# Minibinder variants against an Amycolatopsis anti-sigma factor antagonist

The target was an anti-sigma factor antagonist from Amycolatopsis.

Target sequence: MLDAIRTHSLREPASRLPCPLTIMVTARHKHTTVVIAGEVDLAVTARVQDRLHDELRLRPEALIIDLTHVTFCSSSGLSALLEAVHDAHARGLPCAVIAGQRAILRPIQVLHLDRVLPIHANRADAEAWLSLVARLR

Starting binder sequence: SITATFFTRLHAARVATLAQMERDGAEARASGAPPDEVEVMREFREFFRDLIALIGEKRDYYIRNQ

Predicted complex (target, then binder):
Amino acid sequence: MLDAIRTHSLREPASRLPCPLTIMVTARHKHTTVVIAGEVDLAVTARVQDRLHDELRLRPEALIIDLTHVTFCSSSGLSALLEAVHDAHARGLPCAVIAGQRAILRPIQVLHLDRVLPIHANRADAEAWLSLVARLR
Amino acid sequence: SITATFFTRLHAARVATLAQMERDGAEARASGAPPDEVEVMREFREFFRDLIALIGEKRDYYIRNQ
């Protein structure tokens, strides 16, 4: 544990310019994708939570939460992600999370949250996994 | 109630993890670990403590609203 913590940072190197939060939603027949970009800090977490809740209420066939362009994720942001994924599970709604950057993966790895967060490295892997889950229903 | 149970179990498990991280930090300080290493460990514990508090708030919310 000490060595893993020692070699990690909870924040990616800061951008030279602030990256405003962006949320983009694309609804498709087989899934809805919520793309989140920029910094997810305490100030914007409620906006992220509300949008994910709204999309879950629409009962899509599946939900993809794409965090590829998130440069920082606070503890409040991670809490919102956990709640959204669990809400999807409680609704019987297949859900995948796309992330590959240190800001997202390190807390998940250290805290063993990978058992409750379905993390995929890219969209193709997430879509393949969701297709498999749909067939196994 | 299934949601309340989920957050309750997650909270309890992560409280145990935090307790271990606090012991590891104390051991690192006592053994003379480099100050920057000790600071990184402290920052991570603070992040984790905040996350556990937020999970507890979700647990409390769903208990009140079950």

All structures and binding outcomes described here were computed rather than measured.

## The two binder helices and their polar and aromatic side chains

The first variant carried Glu27Arg, a charge reversal in binder helix 1, where the glutamate had no stable contact with the target. Computed binding stayed about level. The arginine found no partner either, which probably explained the indifference, although binder Glu37 stopped resting against target Arg6. The starting sequence remained the working design.

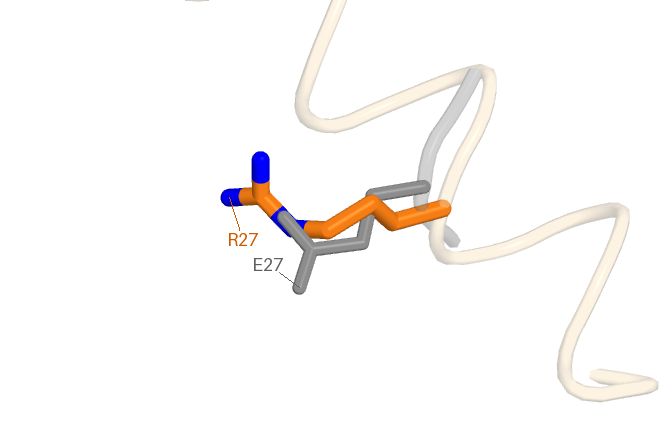
Close-up of Glu27Arg, with the old side chain gray and the new one orange; target residues, otherwise blue, are too distant to appear. Dashes in these pictures mark polar contacts in a single prediction; the description keeps to bonds found in a majority of the models.

Lys58Leu, in helix 2, replaced a lysine that lay against target Glu83 and formed a salt bridge with it. The variant ranked lower and could not be placed reliably on the target. Leucine cannot pair with a carboxylate, and this version of the interface may have depended on that pairing.

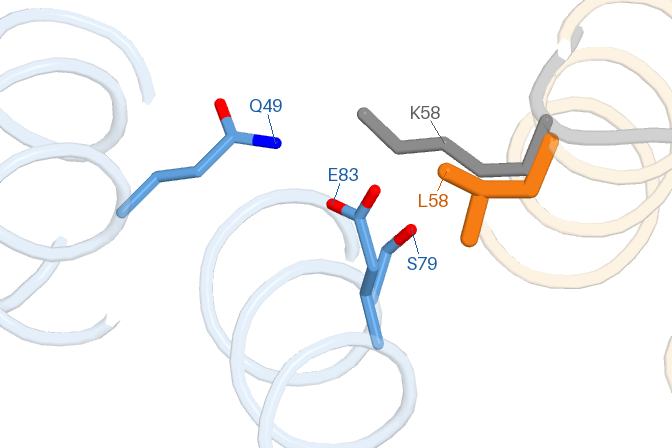
Lys58Leu beside target Gln49, Ser79 and Glu83.

Binder Phe48, also in helix 2, rested on target Leu111. With Phe48Arg, predicted affinity fell. No dependable bound structure emerged, but a charged group would plausibly be a poor neighbour for that leucine.

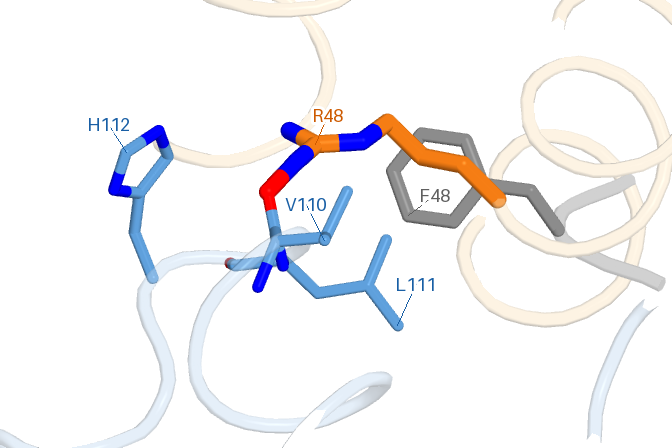
Phe48Arg with target Val110, Leu111 and His112.

Phe7Tyr added a hydroxyl to the helix 1 ring that leaned on target Glu83. The modelled interaction got weaker. The binder's position became uncertain, leaving no contacts to explain why.

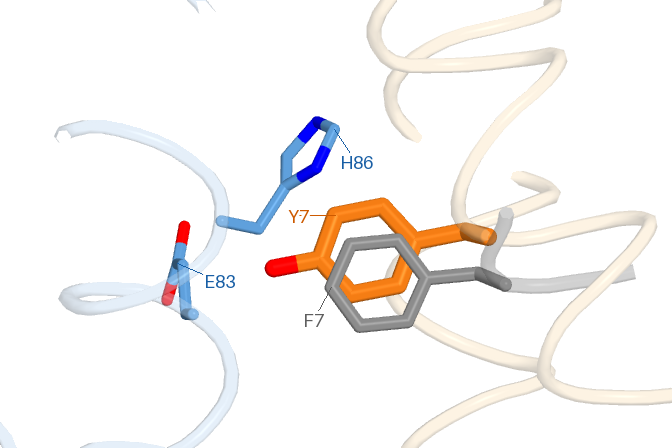
Phe7Tyr near target Glu83 and His86.

In helix 2, Asp50Gly removed a side chain that only grazed target Ser75. Computed binding went down, and no convincing complex was obtained. Glycine tends to destabilize helices, which may have mattered more than the faint contact.

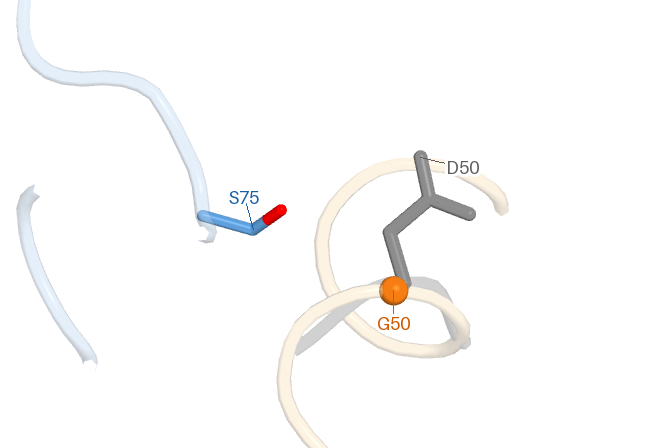
Asp50Gly next to target Ser75.

Lys58Tyr put an aromatic ring in place of the lysine paired with target Glu83. This variant was predicted to bind more weakly and had no well-defined placement. As with leucine, losing the positive charge was a plausible cause in this background.

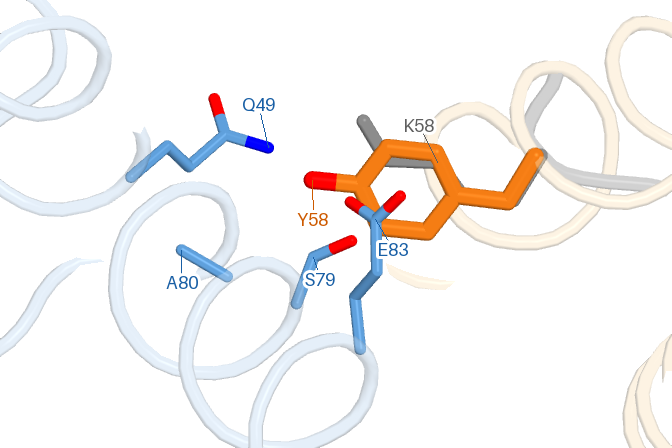
Lys58Tyr, laid onto the earlier design's pose, with target Gln49, Ser79, Ala80 and Glu83.

The helix 1 ring of Phe6 sat against target His86 and Val116, and Phe6Met exchanged it for a flexible chain. The variant ranked lower, so the starting sequence was still the working design. The bound arrangement was unreliable, but methionine may have covered that patch less well than a flat, rigid ring.

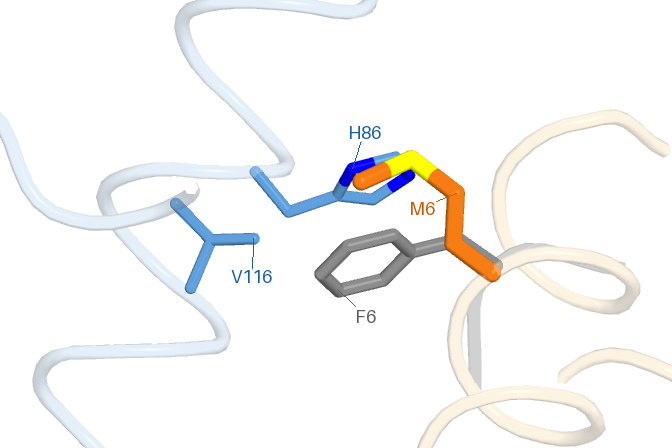
Phe6Met, superimposed on the earlier design's pose, with target His86 and Val116.

## Helix 2 and the target's N-terminal segment

Phe44Asp placed a small acid where a helix 2 phenylalanine had packed against target Ile5 and Leu10. Predicted affinity rose sharply, and the variant became the working design. Asp44 formed a salt bridge with target Arg106, stayed against target Leu10 and hydrogen-bonded to its backbone. Nearby, binder Val40 moved from target Ile5 to Ser9, binder Glu43 gained packing and a hydrogen bond with that serine, and binder Glu37 lost target Arg6. The likely benefit was a charge partner for Arg106, which a phenyl ring could not supply.

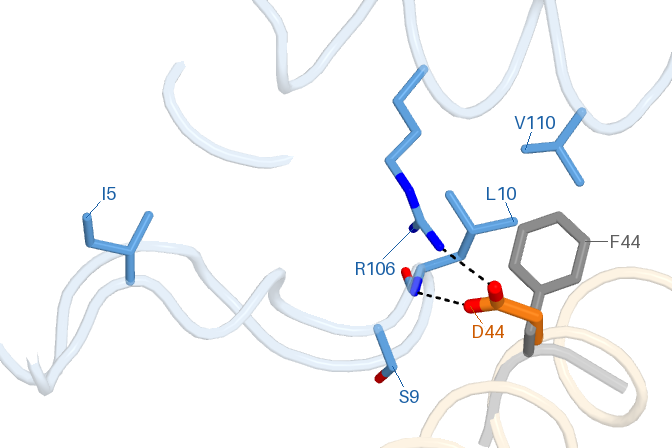
Phe44Asp among target Ile5, Ser9, Leu10, Arg106 and Val110.

One turn away, Val40Gln made the residue touching target Ser9 longer and more polar. The modelled interaction weakened, and valine was retained. Glutamine only brushed target Ser9 and Arg106, while binder Asp44 lost its hydrogen bond to the target Leu10 backbone, suggesting a disturbed local fit.

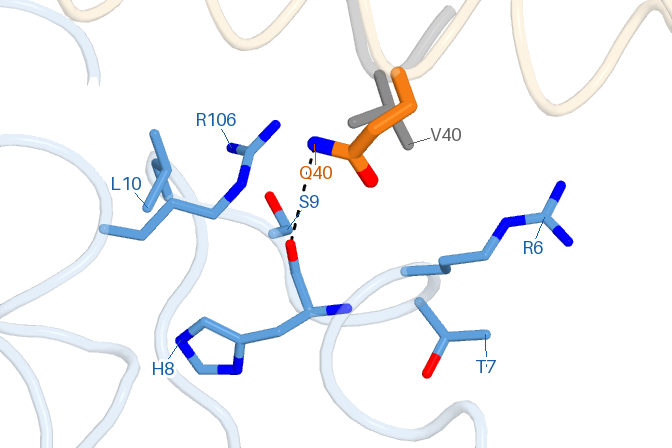
Val40Gln with target Arg6 through Leu10, and Arg106.

## Around target Leu111 and Leu82

Arg14, in binder helix 1, donated hydrogen bonds to the backbone of target Leu111 and His112. The next variant carried Arg14Leu. It ranked far higher and was carried forward as the working design. Leu14 made only light contact with target Leu111 and Leu113. Meanwhile, binder Val40 left target Ser9, and a salt bridge between binder Asp50 and target Arg11 disappeared. These contacts did not explain so large a gain, though the arginine may have paid more for shedding water beside the leucines than its hydrogen bonds returned.

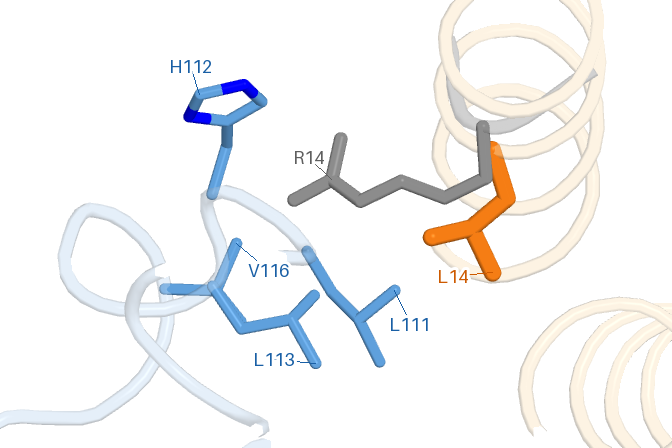
Arg14Leu facing target Leu111, His112, Leu113 and Val116.

Ile55Val trimmed a methyl group from a helix 2 residue that pressed on target Ser79. Computed binding went down steeply, and the mutation was dropped. Valine had no lasting target contact, and binder Leu51 came away from target Ser75. Packing in this design may have relied on isoleucine's extra reach, although the effect was large for so small a change.

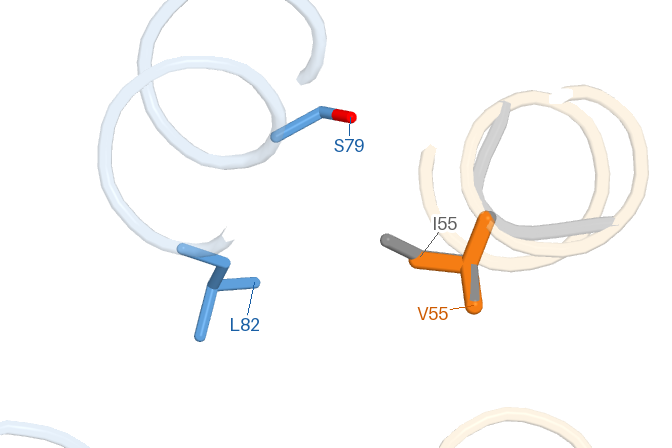
Ile55Val opposite target Ser79 and Leu82.

Phe48Ala removed the helix 2 ring that lay on target Leu111. The variant was predicted to bind more tightly, and Ala48 joined Asp44 and Leu14 in the working design. Alanine scarcely reached Leu111, so added contact was not the explanation. Taken with the arginine result, this suggested that a small, uncharged, helix-favoring residue let the surfaces settle together better than a bulky one.

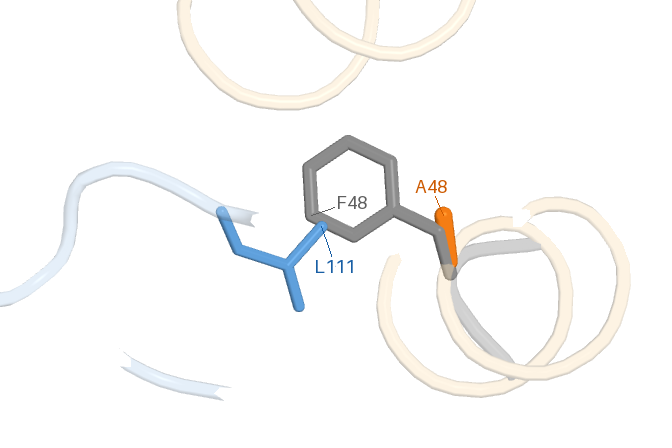
Phe48Ala beside target Leu111.

## The start of helix 1, facing target Glu83 and His86

Phe7Tyr was tried again on the updated working design, where the phenylalanine still lay against target Glu83. This time predicted affinity hardly moved, and the mutation was not kept. Tyrosine only skimmed Glu83, binder Leu51 and Leu54 lost their packing with target Ser75, and binder Lys58 lost its packing with target Ser79. The rest of the interface may by then have been able to absorb the change.

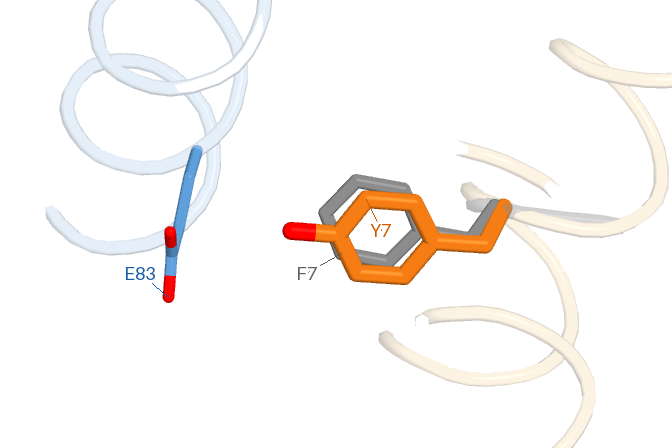
Phe7Tyr alongside target Glu83.

Thr3Ser took a methyl group from a binder residue that both touched and hydrogen-bonded to target His86. The ranking was essentially unchanged, so threonine stayed. Serine preserved both interactions, suggesting that the hydroxyl was the useful part. Binder Phe7 also reached His86, and binder Glu43 gained packing and a hydrogen bond with target Ser9, without evident benefit.

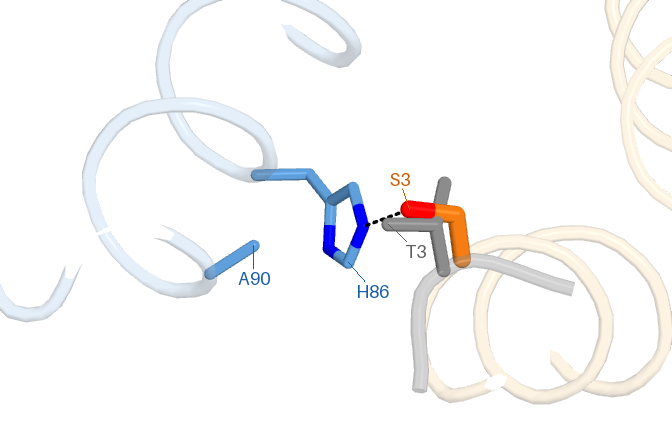
Thr3Ser with target His86 and Ala90.

Phe7Arg swapped the ring lying on target Glu83 for a positively charged side chain. The modelled interaction got weaker, and phenylalanine was retained. Arginine did form a salt bridge with Glu83, but binder Thr3, Leu51 and Lys58 lost their packing against target His86, Ser75 and Ser79, respectively. The new charge pair apparently did not compensate for a looser fit.

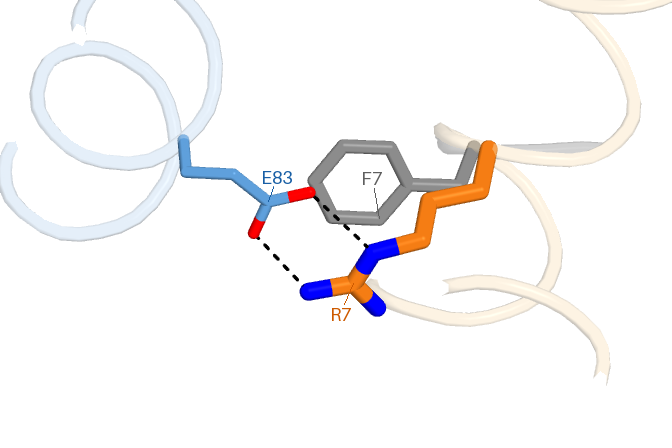
Phe7Arg next to target Glu83.

## Helix 2 along the target helix from Ser75 to Glu83

Lys58Leu was repeated, with the lysine now packed against target Ser79 and Glu83 and still salt-bridged to the latter. Computed binding held roughly steady, and the working design was unchanged. Leucine kept the contact with Glu83 without the charge pairing. That salt bridge seemed more dispensable here than in the starting design.

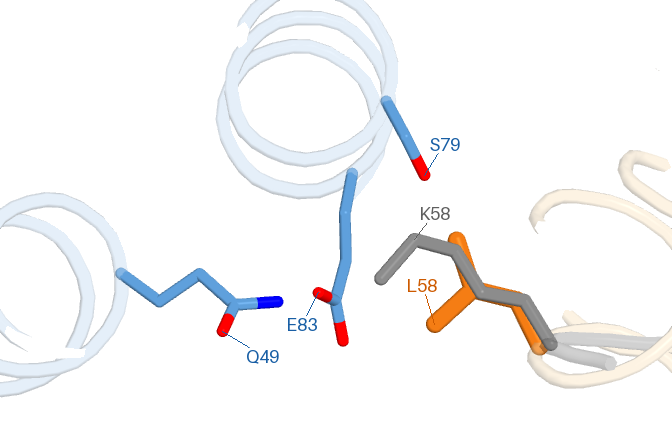
Lys58Leu shown with target Gln49, Ser79 and Glu83.

Binder Leu54 lay across target Ser75, Ser76 and Ser79, and Leu54Asp made it acidic. The variant ranked about level with the working design and was not adopted. Aspartate hydrogen-bonded to Ser75 and the Ser76 backbone, while binder Met21, Leu51 and Tyr62 gained packing with target Leu111, Leu78 and Glu83, respectively. This serine-rich patch appeared to accept hydrogen bonding in place of nonpolar contact.

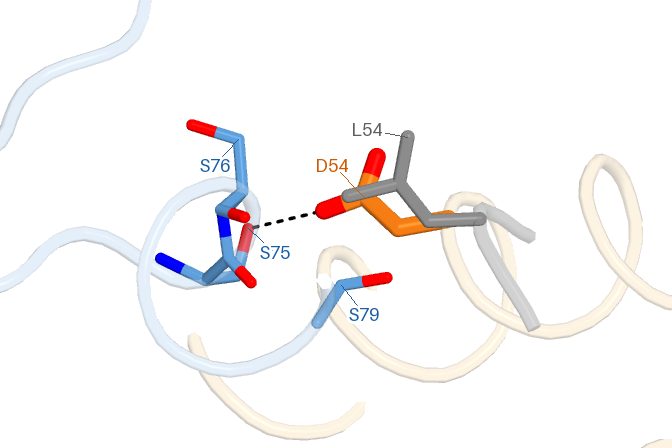
Leu54Asp over target Ser75, Ser76 and Ser79.

Ile55Val was also repeated, with the isoleucine now only grazing target Ser79 and Leu82. Predicted affinity was about the same, and isoleucine stayed. Valine again made no persistent target contact. The earlier, steep fall had occurred with Phe48 still in the binder, so Ala48 may have altered the seating of helix 2 and reduced its reliance on position 55.

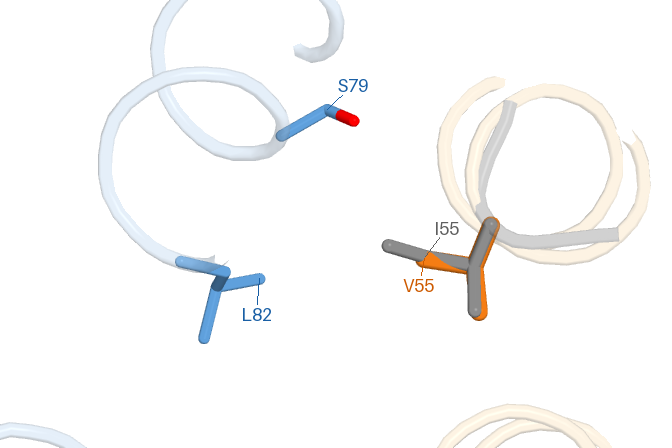
Ile55Val near target Ser79 and Leu82.

## The interface as a whole

The best design combined Arg14Leu, Phe44Asp and Phe48Ala. It ranked far higher than the start, and its interface was modelled with confidence.

Final binder sequence: SITATFFTRLHAALVATLAQMERDGAEARASGAPPDEVEVMREDREFARDLIALIGEKRDYYIRNQ

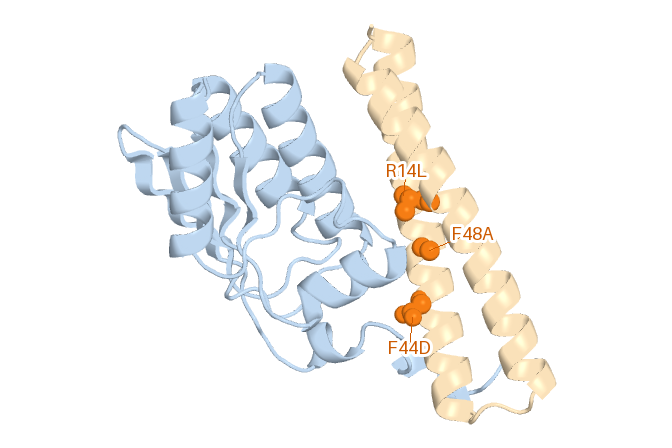
The whole final complex, with the target pale blue, the binder pale orange and the side chains that differ from the start as orange spheres.

The predictions favored a largely nonpolar binder face with a few well-placed polar groups. In helix 2, Phe47 covered target Ser74, Ser75, Leu78, Pro107 and Leu111, and Leu51 met target Ser75, Ser79 and Leu82. In helix 1, binder Leu10, Thr17 and Met21 rested on target Leu82, Leu111 and Val110, respectively. None of these was varied, nor was binder Tyr62, which hydrogen-bonded to target Glu83.

Among the binder positions tested, the strongest predicted preferences were aspartate at 44, opposite target Arg106, and leucine over arginine at 14, near target Leu111. The predictions also favored a small residue at 48 and supported keeping phenylalanine at 6 and 7. Either threonine or serine served at 3, and either leucine or aspartate at 54. Ile55 and Lys58 were the safer choices, since their replacements were tolerated only in the later background.

The changes to avoid, by these predictions, were arginine at 7 or 48, glutamine at 40 and, at least in the starting design, glycine at 50, methionine at 6 and tyrosine at 7 or 58.